The target is a DUF488 family protein from Nitrososphaerota.

Target sequence: MIKTKRIYDPKEDSDGIRILITRKWPPGQKKDRFDEWIKDLSPEEDTLNKWEDSKRTEEDWKRYSVKFYPQMKESKAVDKIEELRQRSKKGETITLLCFCEKGEHCHRYIVKSLIEGSSTVIESD

Starting minibinder: SEQFIRELQALFPLMTPEERWDAVILGLYIRDFGPRDPFTEQAFRELIQVLRANGNEEAARRVEEIFRRAQQ

Predicted starting complex, target first:
């Protein structure tokens, strides 16, 4: 089962394996807040910086997305997505962690959609 | 719209894992930008081209029909 959550939200036993997929260390958080860190599923630095420095409009998210989706087609990202898919099929619960508020545009929902092989995933935790 | 995304997902049994990857991404473009956004149109064409290059003519024809209807 693949779940999504903000790293700043309360840690719960139902989260299972907590995997950070951010580029940067989460400000104010300790290593005990997550079990694994997979940077290969985070946006590249330039893509992330342009988004963070933008007004975060729908057009800005489109610019982010057109850079992020090709990155997720690279072998290092594909290999990690396939690994997580197989772990989930074997019964692991995995919670993908990032910084963004619930319901805001965030790559954690894209990564969940890719693991599940579904484009109907709602941008919600 | 969500109808086109569901139609794409119904074709997944006709696709290889790699082809499904591209189809999921196309579905995300449709959801986020709409079926007629220039990037979505490009993603349609790229998926059709990959399917045909792989010899997957049935899936290519089905995706092409979805694309044509999305342009209306």
């Amino acid at each position: 089962m693949i779940k999504t959550k903000r790293i700043y939200d309360p840690k719960e036993d139902s989260d299972g394996i907590r995997i950070l997929i951010t580029r940067k260390w989460p400000p104010g958080q300790k290593k005990d807040r997550f079990d694994e860190w997979i940077k290969d599923l985070s946006p590249e630095e330039d893509t992330l910086n342009k988004w963070e420095d933008s007004k975060r409009t729908e057009e800005d998210w489109k610019r982010y997305s057109v850079k992020f989706y090709p990155q997720m087609k690279e072998s290092k990202a594909v290999d990690k997505i396939e690994e997580l898919r197989q772990r989930s099929k074997k019964g692991e619960t995995i919670t993908l962690l990032c910084f963004c508020e619930k319901g805001e545009h965030c790559h954690r929902y894209i990564v969940k959609s890719l693991i599940e092989g579904s484009s109907t995933v709602i941008e919600s935790d | 719209s969500e109808q086109f995304i569901r139609e794409l997902q119904a074709l997944f049994p006709l696709m290889t894992p790699e082809e499904r990857w591209d189809a999921v991404i196309l579905g995300l473009y449709i959801r986020d930008f709409g079926p007629r956004d220039p990037f979505t149109e490009q993603a349609f064409r790229e998926l059709i081209q990959v399917l045909r290059a792989n010899g997957n003519e049935e899936a290519a024809r089905r995706v092409e029909e979805i694309f044509r209807r999305a342009q209306q």

Every structure and binding effect we discuss is a computed prediction, not a measurement.

We begin with V24I, in the binder's second helix, where valine rests against target L114 and G117 and its backbone hydrogen-bonds to S119. The modelled interaction is essentially unchanged, so the starting design remains the incumbent, our best so far. Isoleucine keeps G117 and the backbone bond but loses L114, and its extra carbon seems to buy nothing.

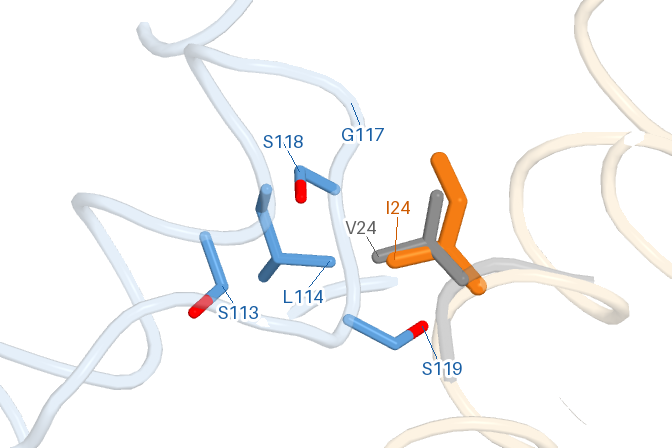
V24I beside target L114, G117 and S119, with the old side chain gray, the new one orange and target residues blue. In every panel, a dashed line is a polar contact in that particular model; some don't hold up in repeat predictions, and the text doesn't count them.

Next door, I25E puts a charge where isoleucine lies against target Y69 and K73. This candidate comes out behind in the prediction. Glutamate still touches Y69 and even forms a salt bridge with K73, but that probably fails to repay the cost of stripping water from a carboxylate.

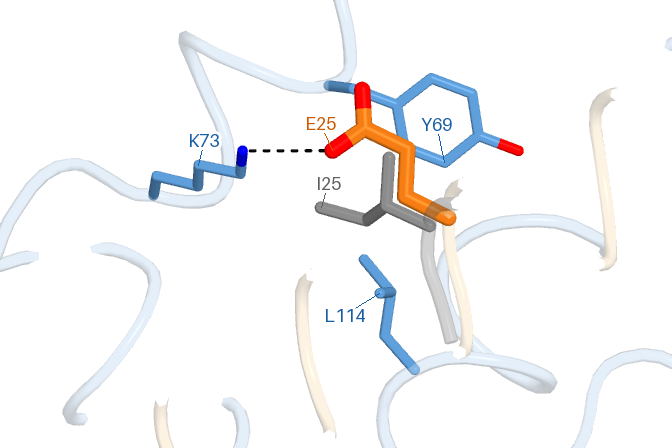
I25E with target Y69, K73 and L114.

Farther along the helix, D32Q replaces an aspartate that only grazes target W61 and Y69. The modelled interaction gets stronger, and we have a new incumbent. Glutamine hydrogen-bonds to target S65 and Y69, plausibly because it is longer and uncharged. Binder R31 also gains hydrogen bonds to target T120 and the S119 backbone, while the binder's first helix loosens its contact with S119.

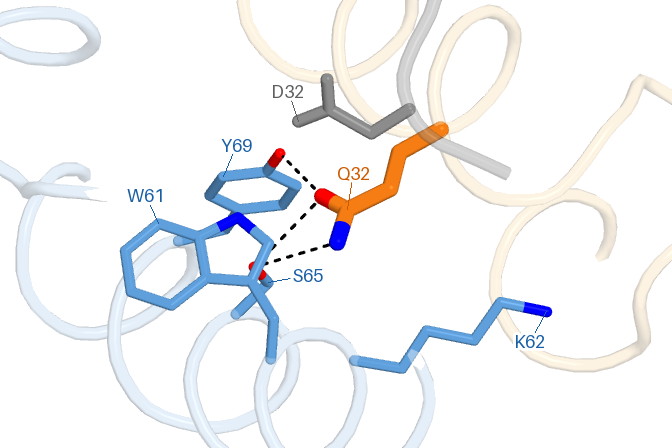
D32Q among target W61, K62, S65 and Y69.

Now consider V24T/Q32H. The valine sits against target G117, and the glutamine has the hydrogen bonds we just met. In the prediction, the pair falls far behind. Threonine keeps the backbone bond to target S119 but loses G117, while histidine trades the S65 and Y69 bonds for contact with target V121. Either loss could matter, and we cannot separate them.

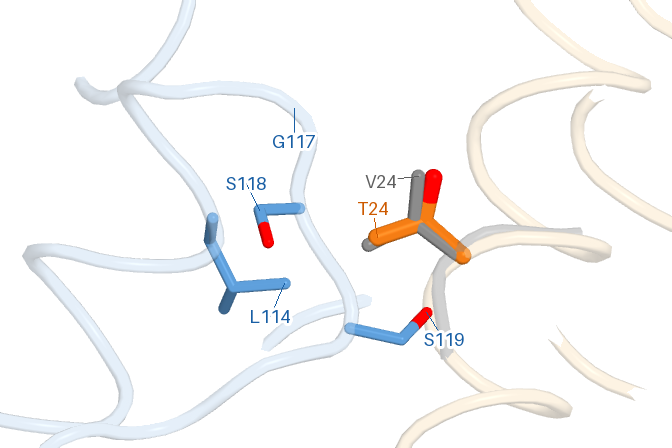
V24T near target L114, G117 and S119.

G27I adds a branched side chain in the second helix, where glycine hardly reaches target S119. The modelled interaction gets much weaker. Isoleucine does meet S119, but binder V24 loses its backbone bond to that residue and its contact with target G117. The likely lesson is that glycine leaves room for this target loop to lie close.

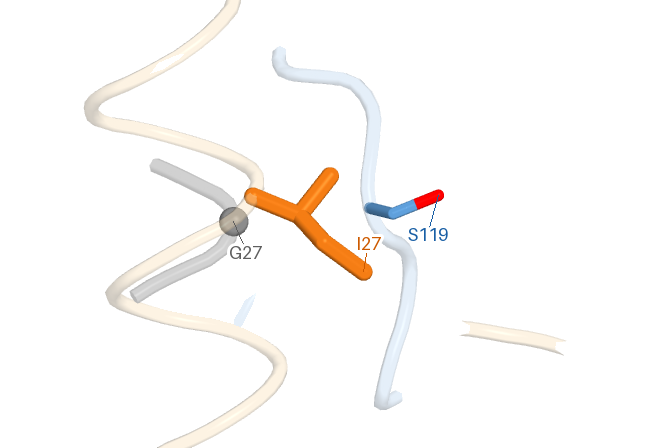
G27I next to target S119.

With V24I/F39N, we revisit the valine beside target G117 and also change a third-helix phenylalanine that leans on target V66. This candidate comes out ahead in the prediction, and both mutations enter the incumbent. Isoleucine preserves the valine's contacts, while asparagine scarcely reaches V66, so the contacts don't explain the gain. V24I alone was neutral, but in a different background, so the credit stays with the pair.

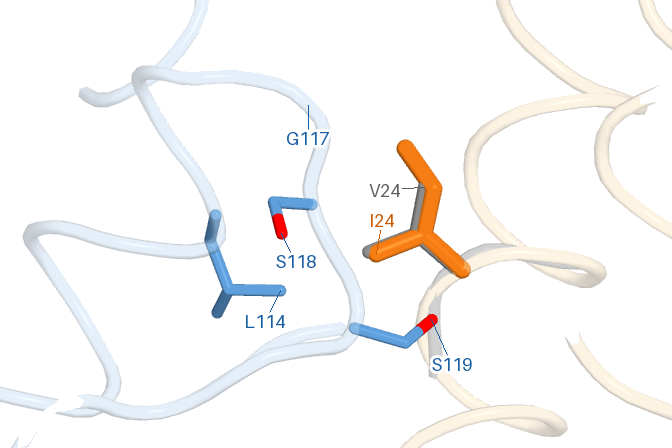
V24I with target L114, G117, S118 and S119.

What about L28Y? This leucine, midway along the second helix, nestles against target Y69 and S119. The prediction puts the candidate far behind the incumbent. Tyrosine hydrogen-bonds to target W61 and reaches I110 and V121, but binder R31 loses its bond to the target's S119 backbone, and binder Q32 its bond to target S65. The ring appears to fit at its neighbors' expense.

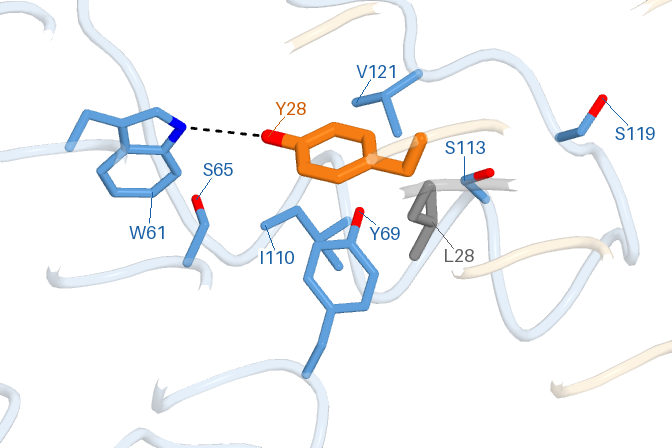
L28Y among target W61, Y69, I110 and V121.

L28F/F33N changes the same leucine together with a phenylalanine that covers target K62 and V66. Here the modelled interaction becomes far weaker. F28 spreads across target I110, S113, L114 and V121, but N33 makes little contact, and binder Q32 loses its hydrogen bonds. Crowding at 28 would fit the tyrosine result, although lost packing at 33 may also contribute.

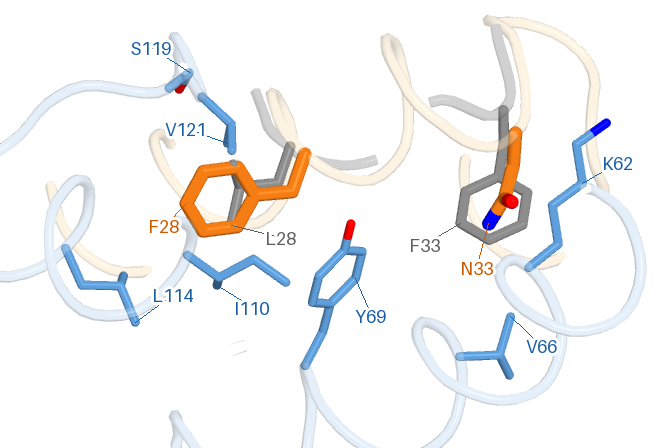
L28F/F33N with target K62, V66, Y69, I110 and L114.

In Y29F/F33L, we remove the hydroxyl from a tyrosine resting on target Y69 and shrink the side chain over target K62 and V66. The prediction is about level, and the incumbent stays. F29 adds target P70, L33 keeps only K62, and binder Q32 exchanges its hydrogen bonds for packing against target W61 and Y69. The gains and losses may simply cancel.

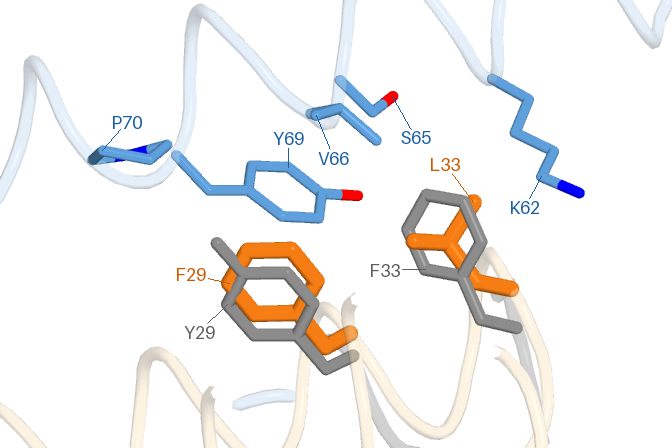
Y29F/F33L beside target K62, V66, Y69 and P70.

Near the start of the second helix, W21I replaces a tryptophan that contacts target V78, I81 and L114 and hydrogen-bonds to the M72 backbone. The modelled interaction gets much stronger, making this the incumbent. Isoleucine retains just V78 and I81, but binder P17 now meets target E82, and binder D22 settles against target K73. Perhaps the smaller side chain lets the helix seat more closely, even though binder R20 ends up near the target's similarly charged R85.

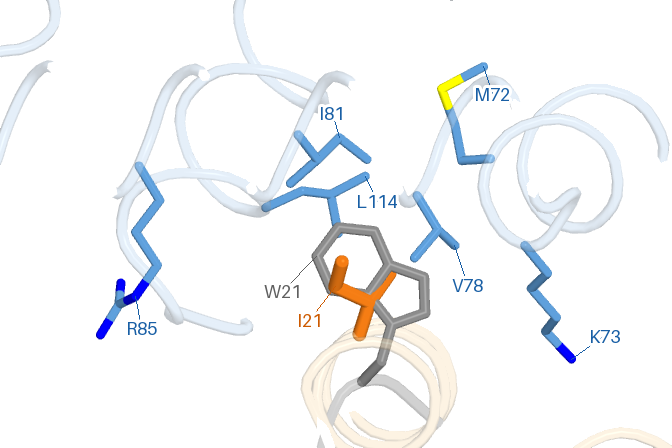
W21I among target M72, V78, I81 and L114.

Over in the first helix, Q9M alters a glutamine that now only brushes target G117 and S119. Predicted binding hardly moves, and we keep the glutamine. Methionine just skims G117, suggesting that this position is too peripheral to contribute much.

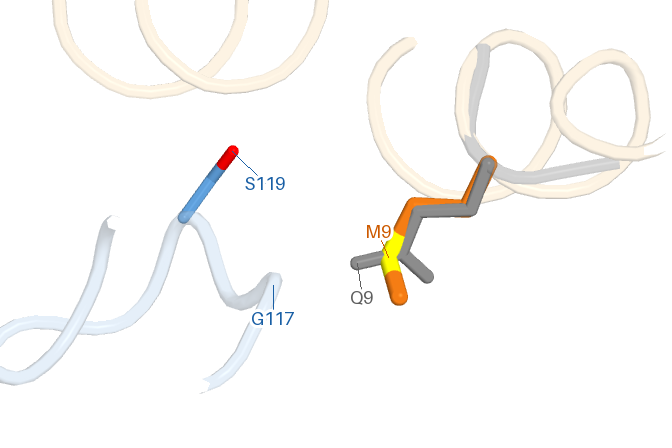
Q9M near target G117 and S119.

E18D/E46D shortens two acidic side chains: E18, at the fringe of target V78, and third-helix E46, which forms a salt bridge with target K73. The candidate roughly ties in the prediction and is not carried forward. D18 stays marginal and D46 keeps the bridge, so either length appears able to supply the charge.

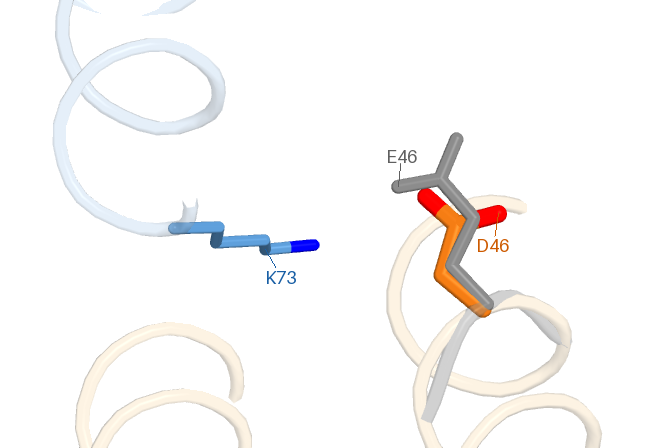
E46D facing target K73.

E18M takes that same second-helix glutamate, with its glancing approach to target V78, and makes it hydrophobic. The modelled interaction holds steady, as does the incumbent. Methionine makes fuller contact with V78, but a patch at the rim is apparently worth little.

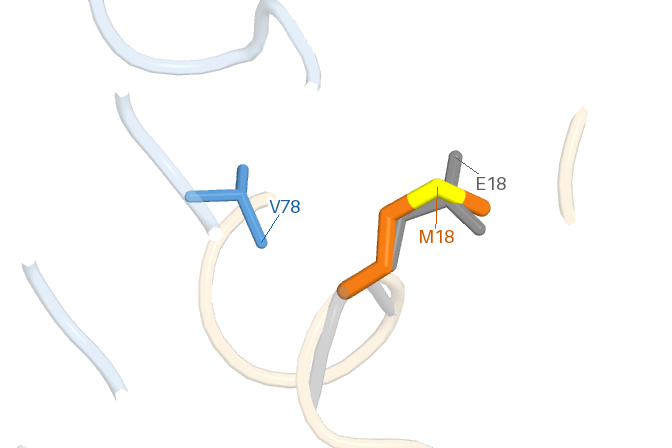
E18M beside target V78.

Next comes L28M/R31Q. The leucine touches target Y69 and S119, while the arginine hydrogen-bonds to target T120 and the S119 backbone. We see no real change in the prediction, so neither mutation is kept. Methionine extends to target I110, S113, L114 and V121, whereas glutamine gives up the arginine's bonds. A flexible chain may fit where rings struggle, and its extra packing may offset the loss at 31.

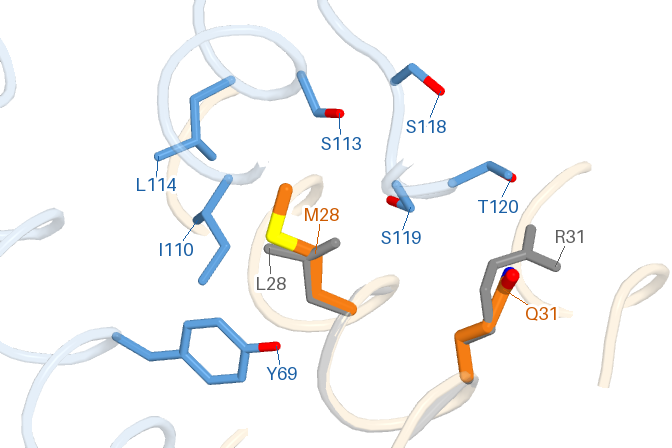
L28M/R31Q with target Y69, I110, L114, S119 and T120.

R20M removes a second-helix arginine that forms a salt bridge with target E82 while lying against the positive target R85. The modelled interaction is about as strong as before, and the arginine stays. Methionine keeps the R85 contact, and presumably losing an attraction and a repulsion together leaves little net effect.

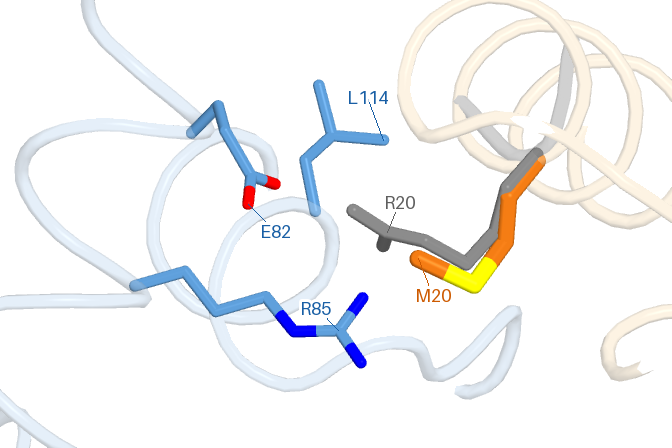
R20M near target E82 and R85.

P17E/F33E places glutamates at opposite ends of the second helix, where proline meets target E82 and phenylalanine covers target K62 and V66. This pair comes out far behind in the prediction. E17 gains a salt bridge to target K89, but E33 hardly engages, and binder D22 loses its bridge to target K73. Lost hydrophobic cover at 33 is a plausible cause, though an acid beside E82 could also hurt.

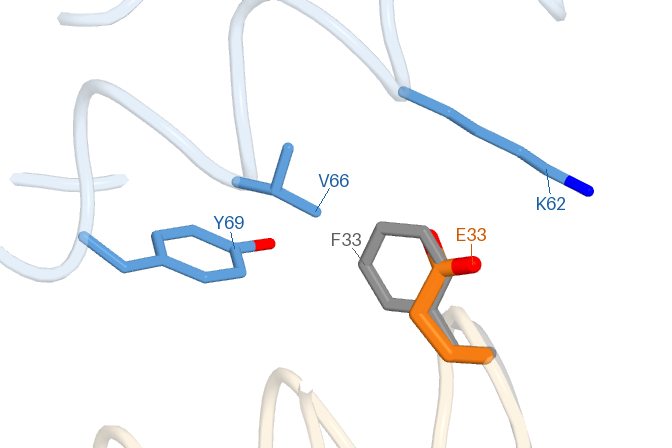
F33E with target K62, V66 and Y69.

R20L/R31Y replaces the arginine beside target E82 and R85 and the one bonded to target S119 and T120. The result is a much weaker modelled interaction. The binder shifts its pose, with L20 now on target G117 and Y31 hydrogen-bonded to target K62, while binder I21 leaves target V78 and I81. Each arginine was replaced earlier without a net penalty, so the trouble may lie in these particular substitutes or in losing both at once.

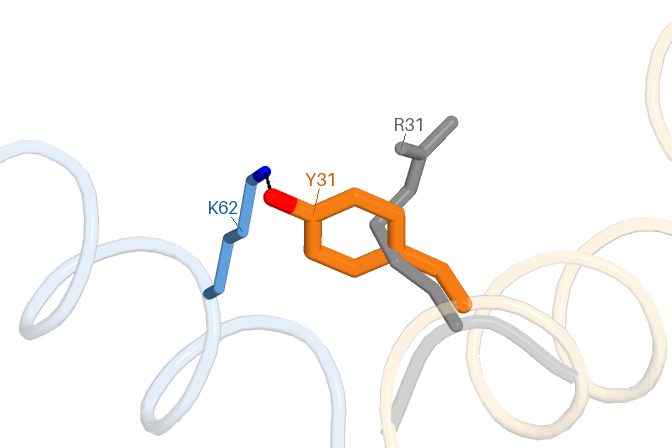
R31Y beside target K62, with the old binder laid onto the new pose.

The best design overall is therefore W21I/V24I/D32Q/F39N, which comes out far ahead of the start in the prediction and has a confidently modelled interface.

Its sequence is: SEQFIRELQALFPLMTPEERIDAIILGLYIRQFGPRDPNTEQAFRELIQVLRANGNEEAARRVEEIFRRAQQ

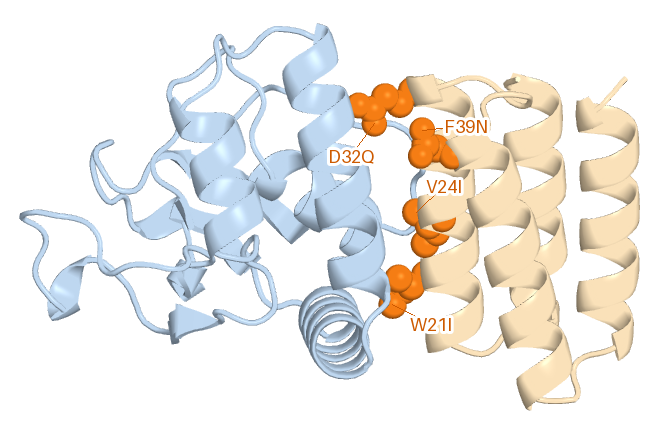
The whole final complex, with the target pale blue, the binder pale orange and side chains that differ from the start as orange spheres.

So what does this target want? The predictions favor an interface carried by the binder's second helix, with medium-sized hydrophobic side chains at its center. That means isoleucine rather than tryptophan at 21, against target V78 and I81, isoleucine at 25 against target Y69 and K73, and leucine at 28, where methionine may also serve. Isoleucine or valine at 24 and glycine at 27 suit the target loop around G117 and S119.

Around that center, the predictions favor glutamine at 32, reaching target S65 and Y69, and a hydrophobic residue at 33 near target K62. The best design also uses R31 to bond to the target loop and acids at 22 and 46 to pair with target K73, while positions 9, 18 and 20 look more forgiving.

They argue against a negative charge at 25 and bulk at 27, and against aromatic rings at 28. Polar replacements at 33 also look risky, though that evidence comes only from paired mutations. Above all, avoid gaining a contact by displacing well-placed neighbors: in these models, a side chain that fits does better than one that merely touches more.